The target is a STAS domain-containing protein from Nonomuraea, possibly a single domain of it, and the starting design is a nanobody (VHH), numbered sequentially along its chain. All structures and effects on binding described here are computed predictions, not measurements.

Target: MLRVTVRRDRSAVVVALKGELDLHTQPLAEDAFAQVLTETAPHPSGVIADLSELTFCDSTGLSALISARHRLAADGRPLVLAGVHDRVTQVLSLTGLDRVFGCYATVAEAASALDQDG

Starting design: QVQLQESGGGLVQAGGSLRLSCAASEHTDSINVVGWFRQAPGKEREFVAAIIWSNGSRYYADSVKGRFTISRDNAKRTQYLQMSSLKPEDTAVYYCAALGEDEISLDPEDFDYWGQGTQVTVSS

The binder's CDR3 lies along the target's N-terminal strand, where binder Asp102 and Ile104 make backbone hydrogen bonds with target Val6 and Val4. Binder Glu103 and Asp110 form salt bridges with target Arg3. Beside the strand is a target helix bearing Pro27, Leu28, Asp31, Ala32 and Gln35. CDR3 meets it through Ile104 and Leu106, CDR2 through Ser54, Ser57 and Tyr59, and CDR1 through Asn32.

Each step edits one binder residue in the baseline, the best design so far, and is compared with that baseline.

## Step 1: position 32

The edit is asparagine 32 to glycine, in CDR1, where the asparagine hydrogen-bonds to target Gln35. The predicted verdict on binding is favorable, and this design becomes the baseline. Gly32 has no steady target contact, and binder Asp102 stops packing on target Val6. These losses do not explain the gain, though they suggest the hydrogen bond is dispensable.

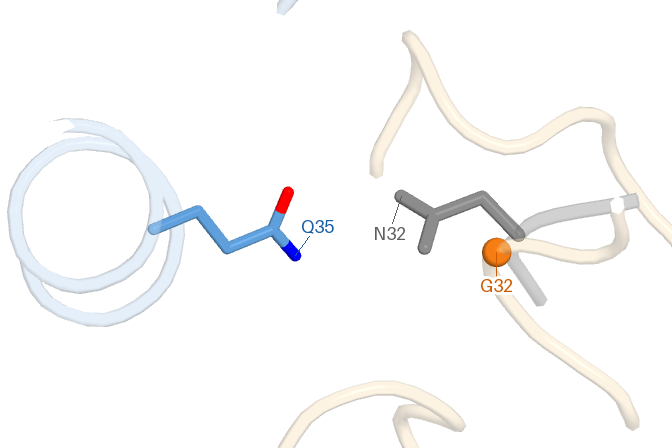
Asparagine 32 to glycine beside target Gln35, with the old side chain in gray, the new one in orange and target residues in blue. These views use one predicted model apiece and draw its polar contacts as dashes; the text follows the consensus of the predictions, so the two can differ.

## Step 2: position 103

Glutamate 103 to tryptophan replaces a CDR3 residue that forms a salt bridge with target Arg3 and packs on Thr5. With this edit, predicted binding weakens sharply, and the baseline stands. The variant cannot be placed on the target with confidence. Tryptophan likely both forfeits the charge pairing and crowds the strand.

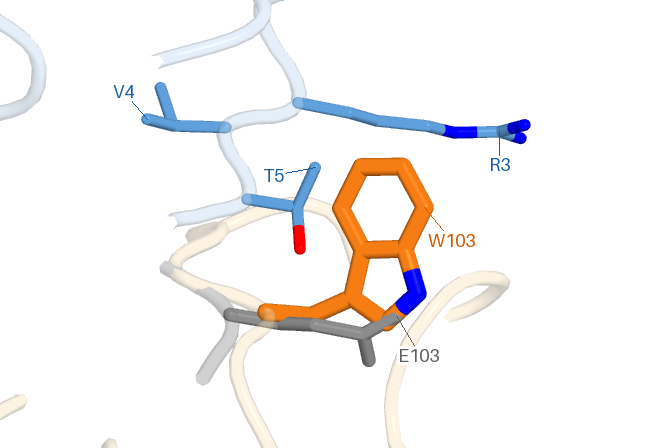
Glutamate 103 to tryptophan, with target Arg3, Val4 and Thr5.

## Step 3: position 59

Tyrosine 59 to leucine alters a CDR2 residue that packs on target Pro27 and Leu28 and hydrogen-bonds to Asp31 and the Pro27 backbone. Upon this edit, the complex is predicted to form far less readily, so tyrosine stays. No reliable binding arrangement emerges. Leucine is hydrophobic but lacks the flat ring and hydroxyl that appear to suit this part of the helix.

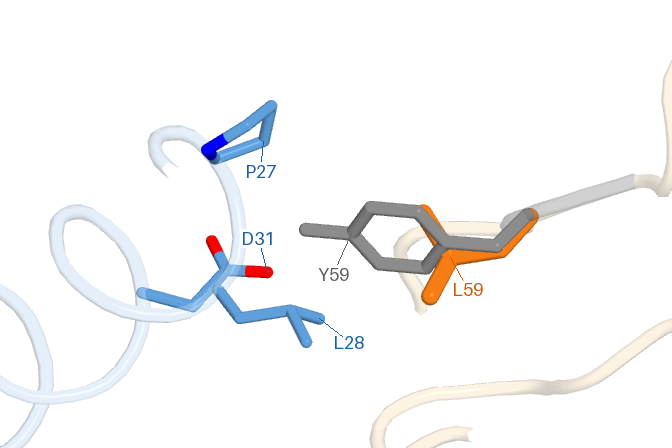
Tyrosine 59 to leucine, laid onto the baseline pose, with target Pro27, Leu28 and Asp31.

## Step 4: position 105

Serine 105 to proline changes a CDR3 residue resting against target Arg3. Predicted affinity for the target is much worsened, and the edit is dropped. The binder's placement becomes uncertain. Proline removes the hydroxyl and the backbone NH and restricts the chain's shape, any of which could unsettle the loop beside the strand.

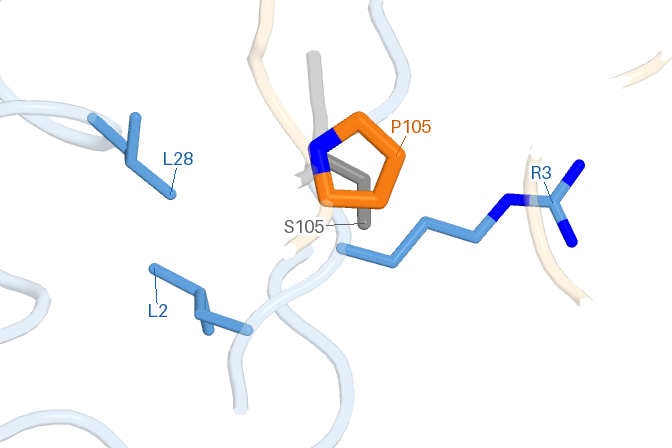
Serine 105 to proline, laid onto the baseline pose, with target Leu2, Arg3 and Leu28.

## Step 5: position 102

Aspartate 102 to asparagine edits a CDR3 residue whose backbone pairs with that of target Val6. The edit is expected to leave the binder holding the target more tightly, and it joins Gly32 in the baseline. The backbone hydrogen bond is unchanged, so the contacts offer no explanation. Possibly a neutral amide sits more comfortably within the acidic run of binder residues 101 to 103.

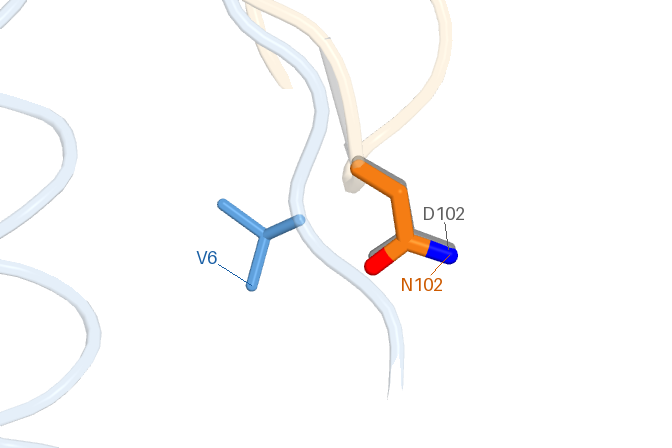
Aspartate 102 to asparagine, with target Val6.

## Step 6: position 107

Aspartate 107 to glycine removes a CDR3 side chain that packs on target Met1. The computed verdict on binding is strongly unfavorable, and aspartate is retained. Gly107 only grazes Met1. The lost packing may matter, as may the extra flexibility that glycine brings to the loop.

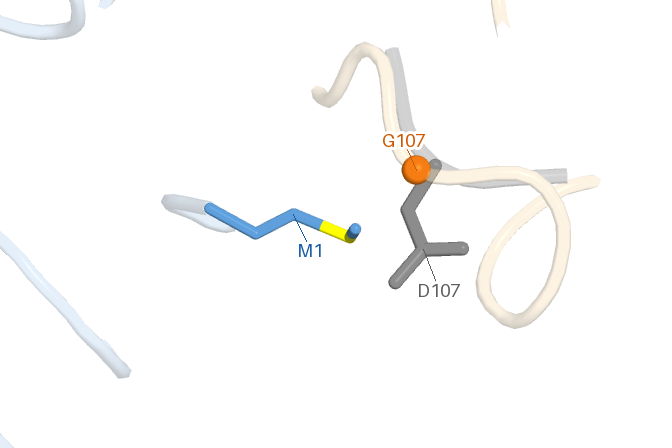
Aspartate 107 to glycine, with target Met1.

## Step 7: position 104

Isoleucine 104 to valine shortens a CDR3 residue that packs on target Leu28, Asp31 and Ala32 while its backbone pairs with Val4. With valine, modelled binding weakens, and the baseline is unchanged. Val104 keeps the backbone bond and the Leu28 contact but no longer reaches Asp31 or Ala32. Isoleucine's extra carbon apparently helps fill the space between strand and helix.

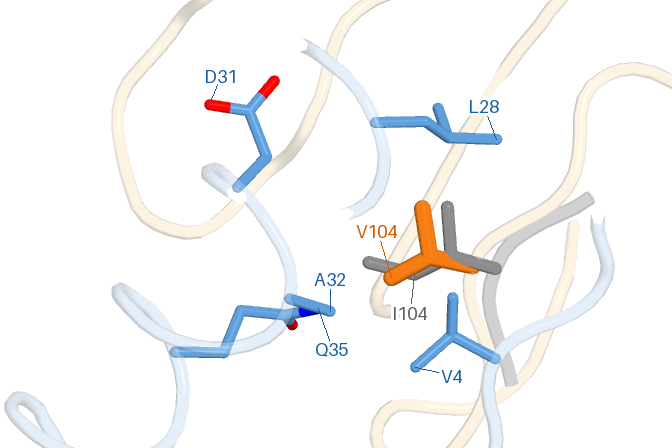
Isoleucine 104 to valine, with target Val4, Leu28, Asp31, Ala32 and Gln35.

## Step 8: position 102

Asparagine 102 to isoleucine returns to the residue paired with the backbone of target Val6. Upon this edit, the modelled complex forms much less readily, so asparagine stays. No dependable pose is found. Aspartate and asparagine both support the pairing, which suggests that a small polar side chain permits a local loop shape that branched, hydrophobic isoleucine does not.

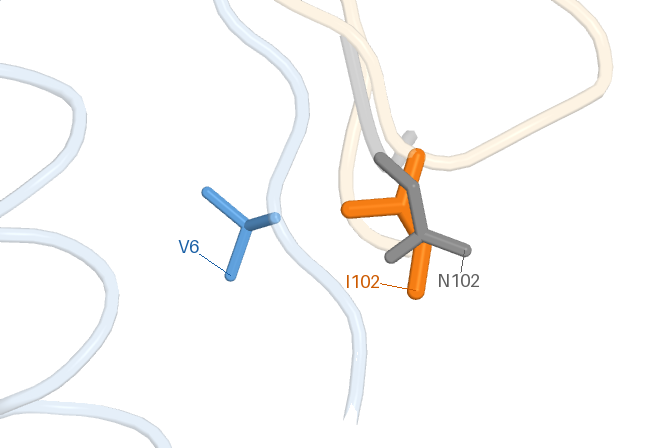
Asparagine 102 to isoleucine, with target Val6.

## Step 9: position 100

Glycine 100 to proline changes a CDR3 residue with no steady target contact. Predicted affinity is roughly maintained, and the baseline keeps glycine. Pro100 also stays clear of the target. The loop seems to accept a stiffer backbone here without profiting from it.

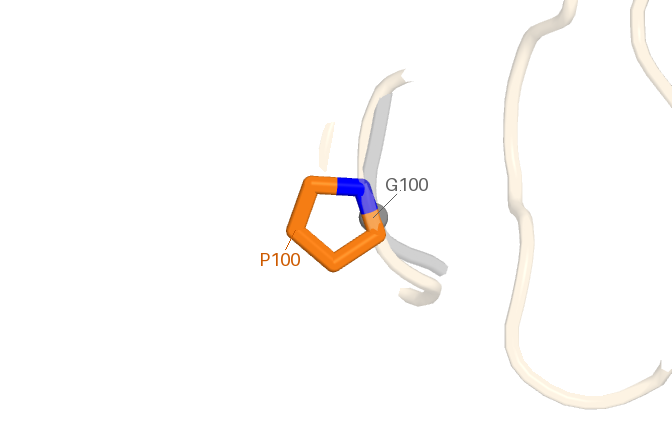
Glycine 100 to proline, with no target residue near enough to draw.

## Step 10: position 104

Isoleucine 104 to serine edits the residue that pairs with target Val4 and packs on Leu28, Asp31 and Ala32. The binder is expected to hold the target far less tightly, and the edit is discarded. The variant has no well-defined position on the target. Serine is smaller than valine and polar, so the order of isoleucine, valine and serine fits a need for hydrophobic bulk.

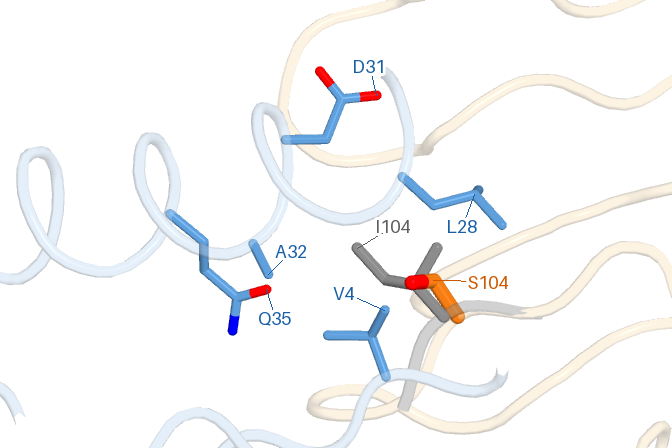
Isoleucine 104 to serine, with target Val4, Leu28, Asp31, Ala32 and Gln35.

## Step 11: position 101

Glutamate 101 to proline replaces a CDR3 residue that only brushes target Gln35. The predicted verdict on binding is about neutral, and the edit is not carried forward. Pro101 makes a backbone hydrogen bond to Gln35, without evident benefit. The glutamate side chain probably contributes little.

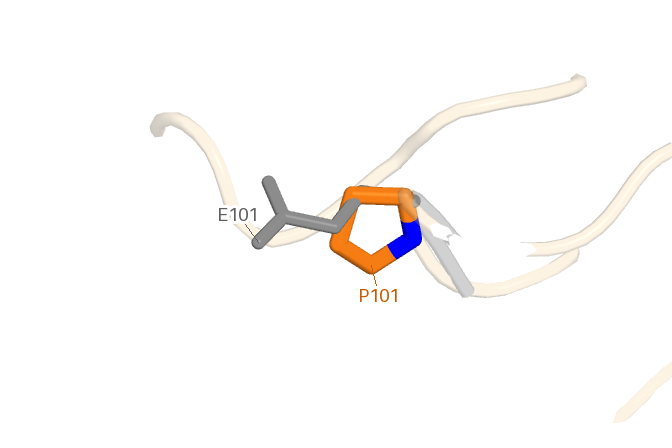
Glutamate 101 to proline, with no target residue near enough to draw.

## Step 12: position 110

Aspartate 110 to methionine alters a CDR3 residue that packs on target Arg3 and forms a salt bridge with it. With methionine, computed binding weakens greatly, and the baseline stands. The complex is no longer modelled with confidence. Methionine cannot pair with a positive charge, and together with step 2 this suggests that Arg3 needs both acidic partners.

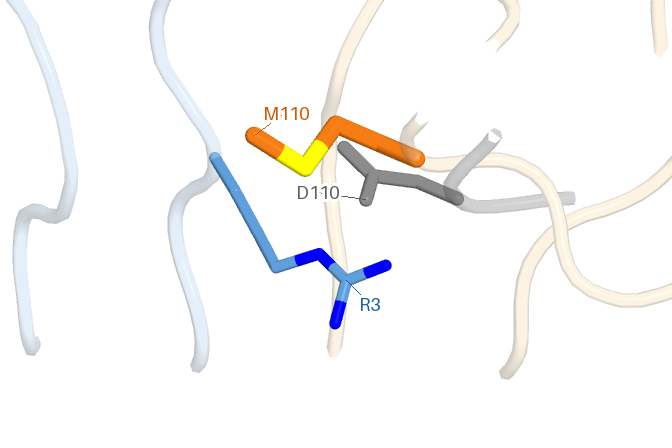
Aspartate 110 to methionine, with target Arg3.

## Step 13: position 105

Serine 105 to alanine removes just the hydroxyl from a residue packed on target Arg3. Upon this edit, the complex is expected to form far less readily, and serine is kept. Ala105 still packs on Arg3, so the contacts do not account for the drop. Alanine and proline both lack the hydroxyl, which may help hold the loop in shape.

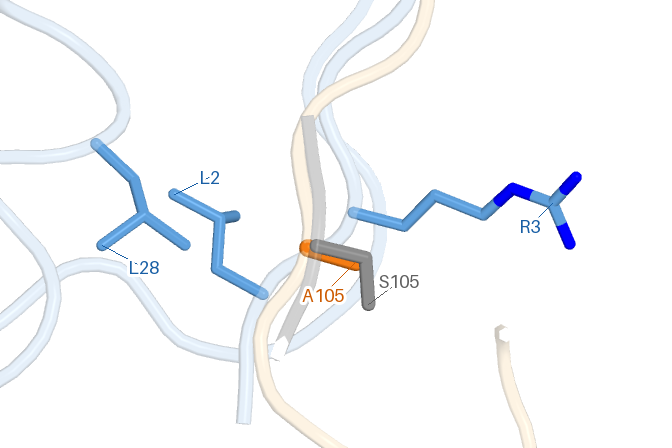
Serine 105 to alanine, with target Leu2, Arg3 and Leu28.

## Step 14: position 59

Tyrosine 59 to asparagine replaces the residue that packs on target Pro27 and Leu28 and hydrogen-bonds to Pro27 and Asp31. Modelled affinity is greatly worsened, and the baseline is unchanged. The docking is unreliable. Neither hydrophobic leucine nor polar asparagine substitutes, so the site likely depends on tyrosine's combination of reach, ring surface and hydroxyl.

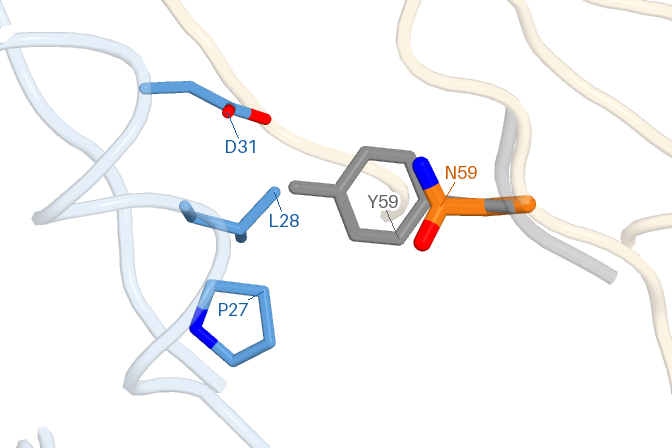
Tyrosine 59 to asparagine, with target Pro27, Leu28 and Asp31.

## Step 15: position 55

Asparagine 55 to valine edits a CDR2 residue that, in the baseline, hydrogen-bonds to target Asp31. The binder is predicted to hold the target more tightly, and this design becomes the baseline. Val55 packs on target Asp31 and Ala34. Binder Ile52 now packs on Asp31 too, Ser54 gains a hydrogen bond to Gln35, and Tyr59 gains one to the Leu28 backbone. A compact hydrophobic side chain seems to seat CDR2 better along the helix.

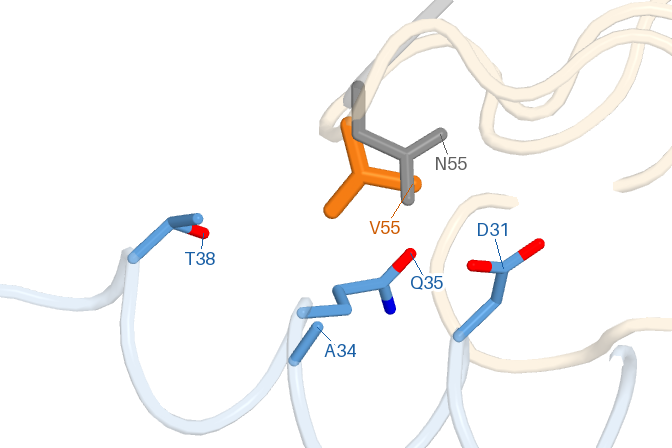
Asparagine 55 to valine, with target Asp31, Ala34, Gln35 and Thr38.

## Step 16: position 108

Proline 108 to alanine changes a CDR3 residue without a steady target contact. The computed verdict on binding is essentially neutral, and proline remains. Ala108 makes no lasting contact either, and the loop apparently does not rely on proline's rigidity here.

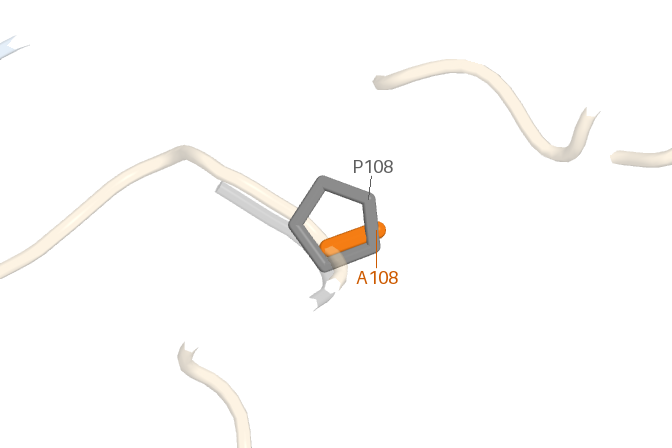
Proline 108 to alanine, with no target residue near enough to draw.

## Step 17: position 109

Glutamate 109 to lysine reverses the charge of a CDR3 residue that makes no persistent target contact. With lysine, predicted binding holds about steady, and the edit is not adopted. Lys109 likewise stays off the target. Charge seems to matter where it meets a specific partner, as at neighboring Asp110, more than across the loop as a whole.

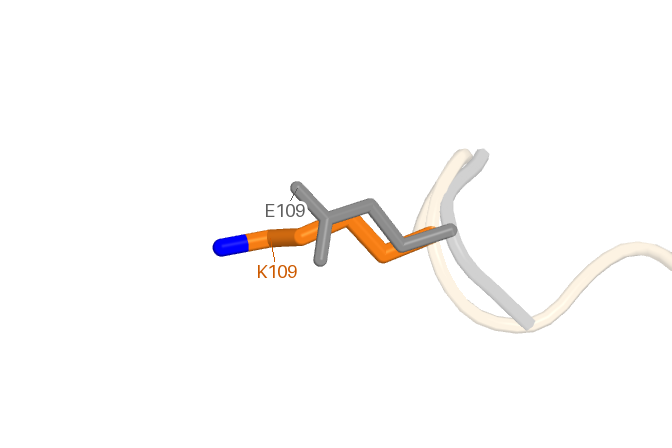
Glutamate 109 to lysine, with no target residue near enough to draw.

## The final design

The best design is that of step 15, combining asparagine 32 to glycine, aspartate 102 to asparagine and asparagine 55 to valine. It is predicted to bind far better than the starting design, with a confidently modelled interface.

Final design: QVQLQESGGGLVQAGGSLRLSCAASEHTDSIGVVGWFRQAPGKEREFVAAIIWSVGSRYYADSVKGRFTISRDNAKRTQYLQMSSLKPEDTAVYYCAALGENEISLDPEDFDYWGQGTQVTVSS

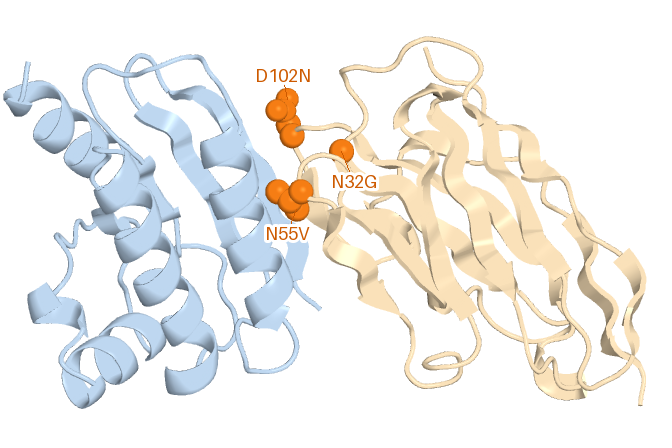
The whole final complex, with the target in pale blue, the binder in pale orange and side chains that differ from the start as orange spheres.

## What this target wants

The predictions favor a binder that grips the N-terminal strand and the adjacent helix together. Along the strand, they favor CDR3 backbone pairing with target Val4 and Val6, acidic residues at binder positions 103 and 110 facing Arg3, serine at 105, and aspartate at 107 against Met1. Position 102 suits a small polar residue, asparagine more than aspartate.

On the helix, they favor isoleucine at binder position 104 against target Leu28, Asp31 and Ala32, tyrosine at 59 against Pro27, Leu28 and Asp31, and a compact hydrophobic residue such as valine at 55 near Ala34. Glycine is preferred to asparagine at 32, despite the lost hydrogen bond.

The predictions argue against shrinking residues 59, 104 or 107, removing the hydroxyl at 105, placing isoleucine at 102, or giving either partner of Arg3 a hydrophobic side chain. Binder positions 100, 101, 108 and 109 each tolerate the one substitution tried, with no clear predicted gain.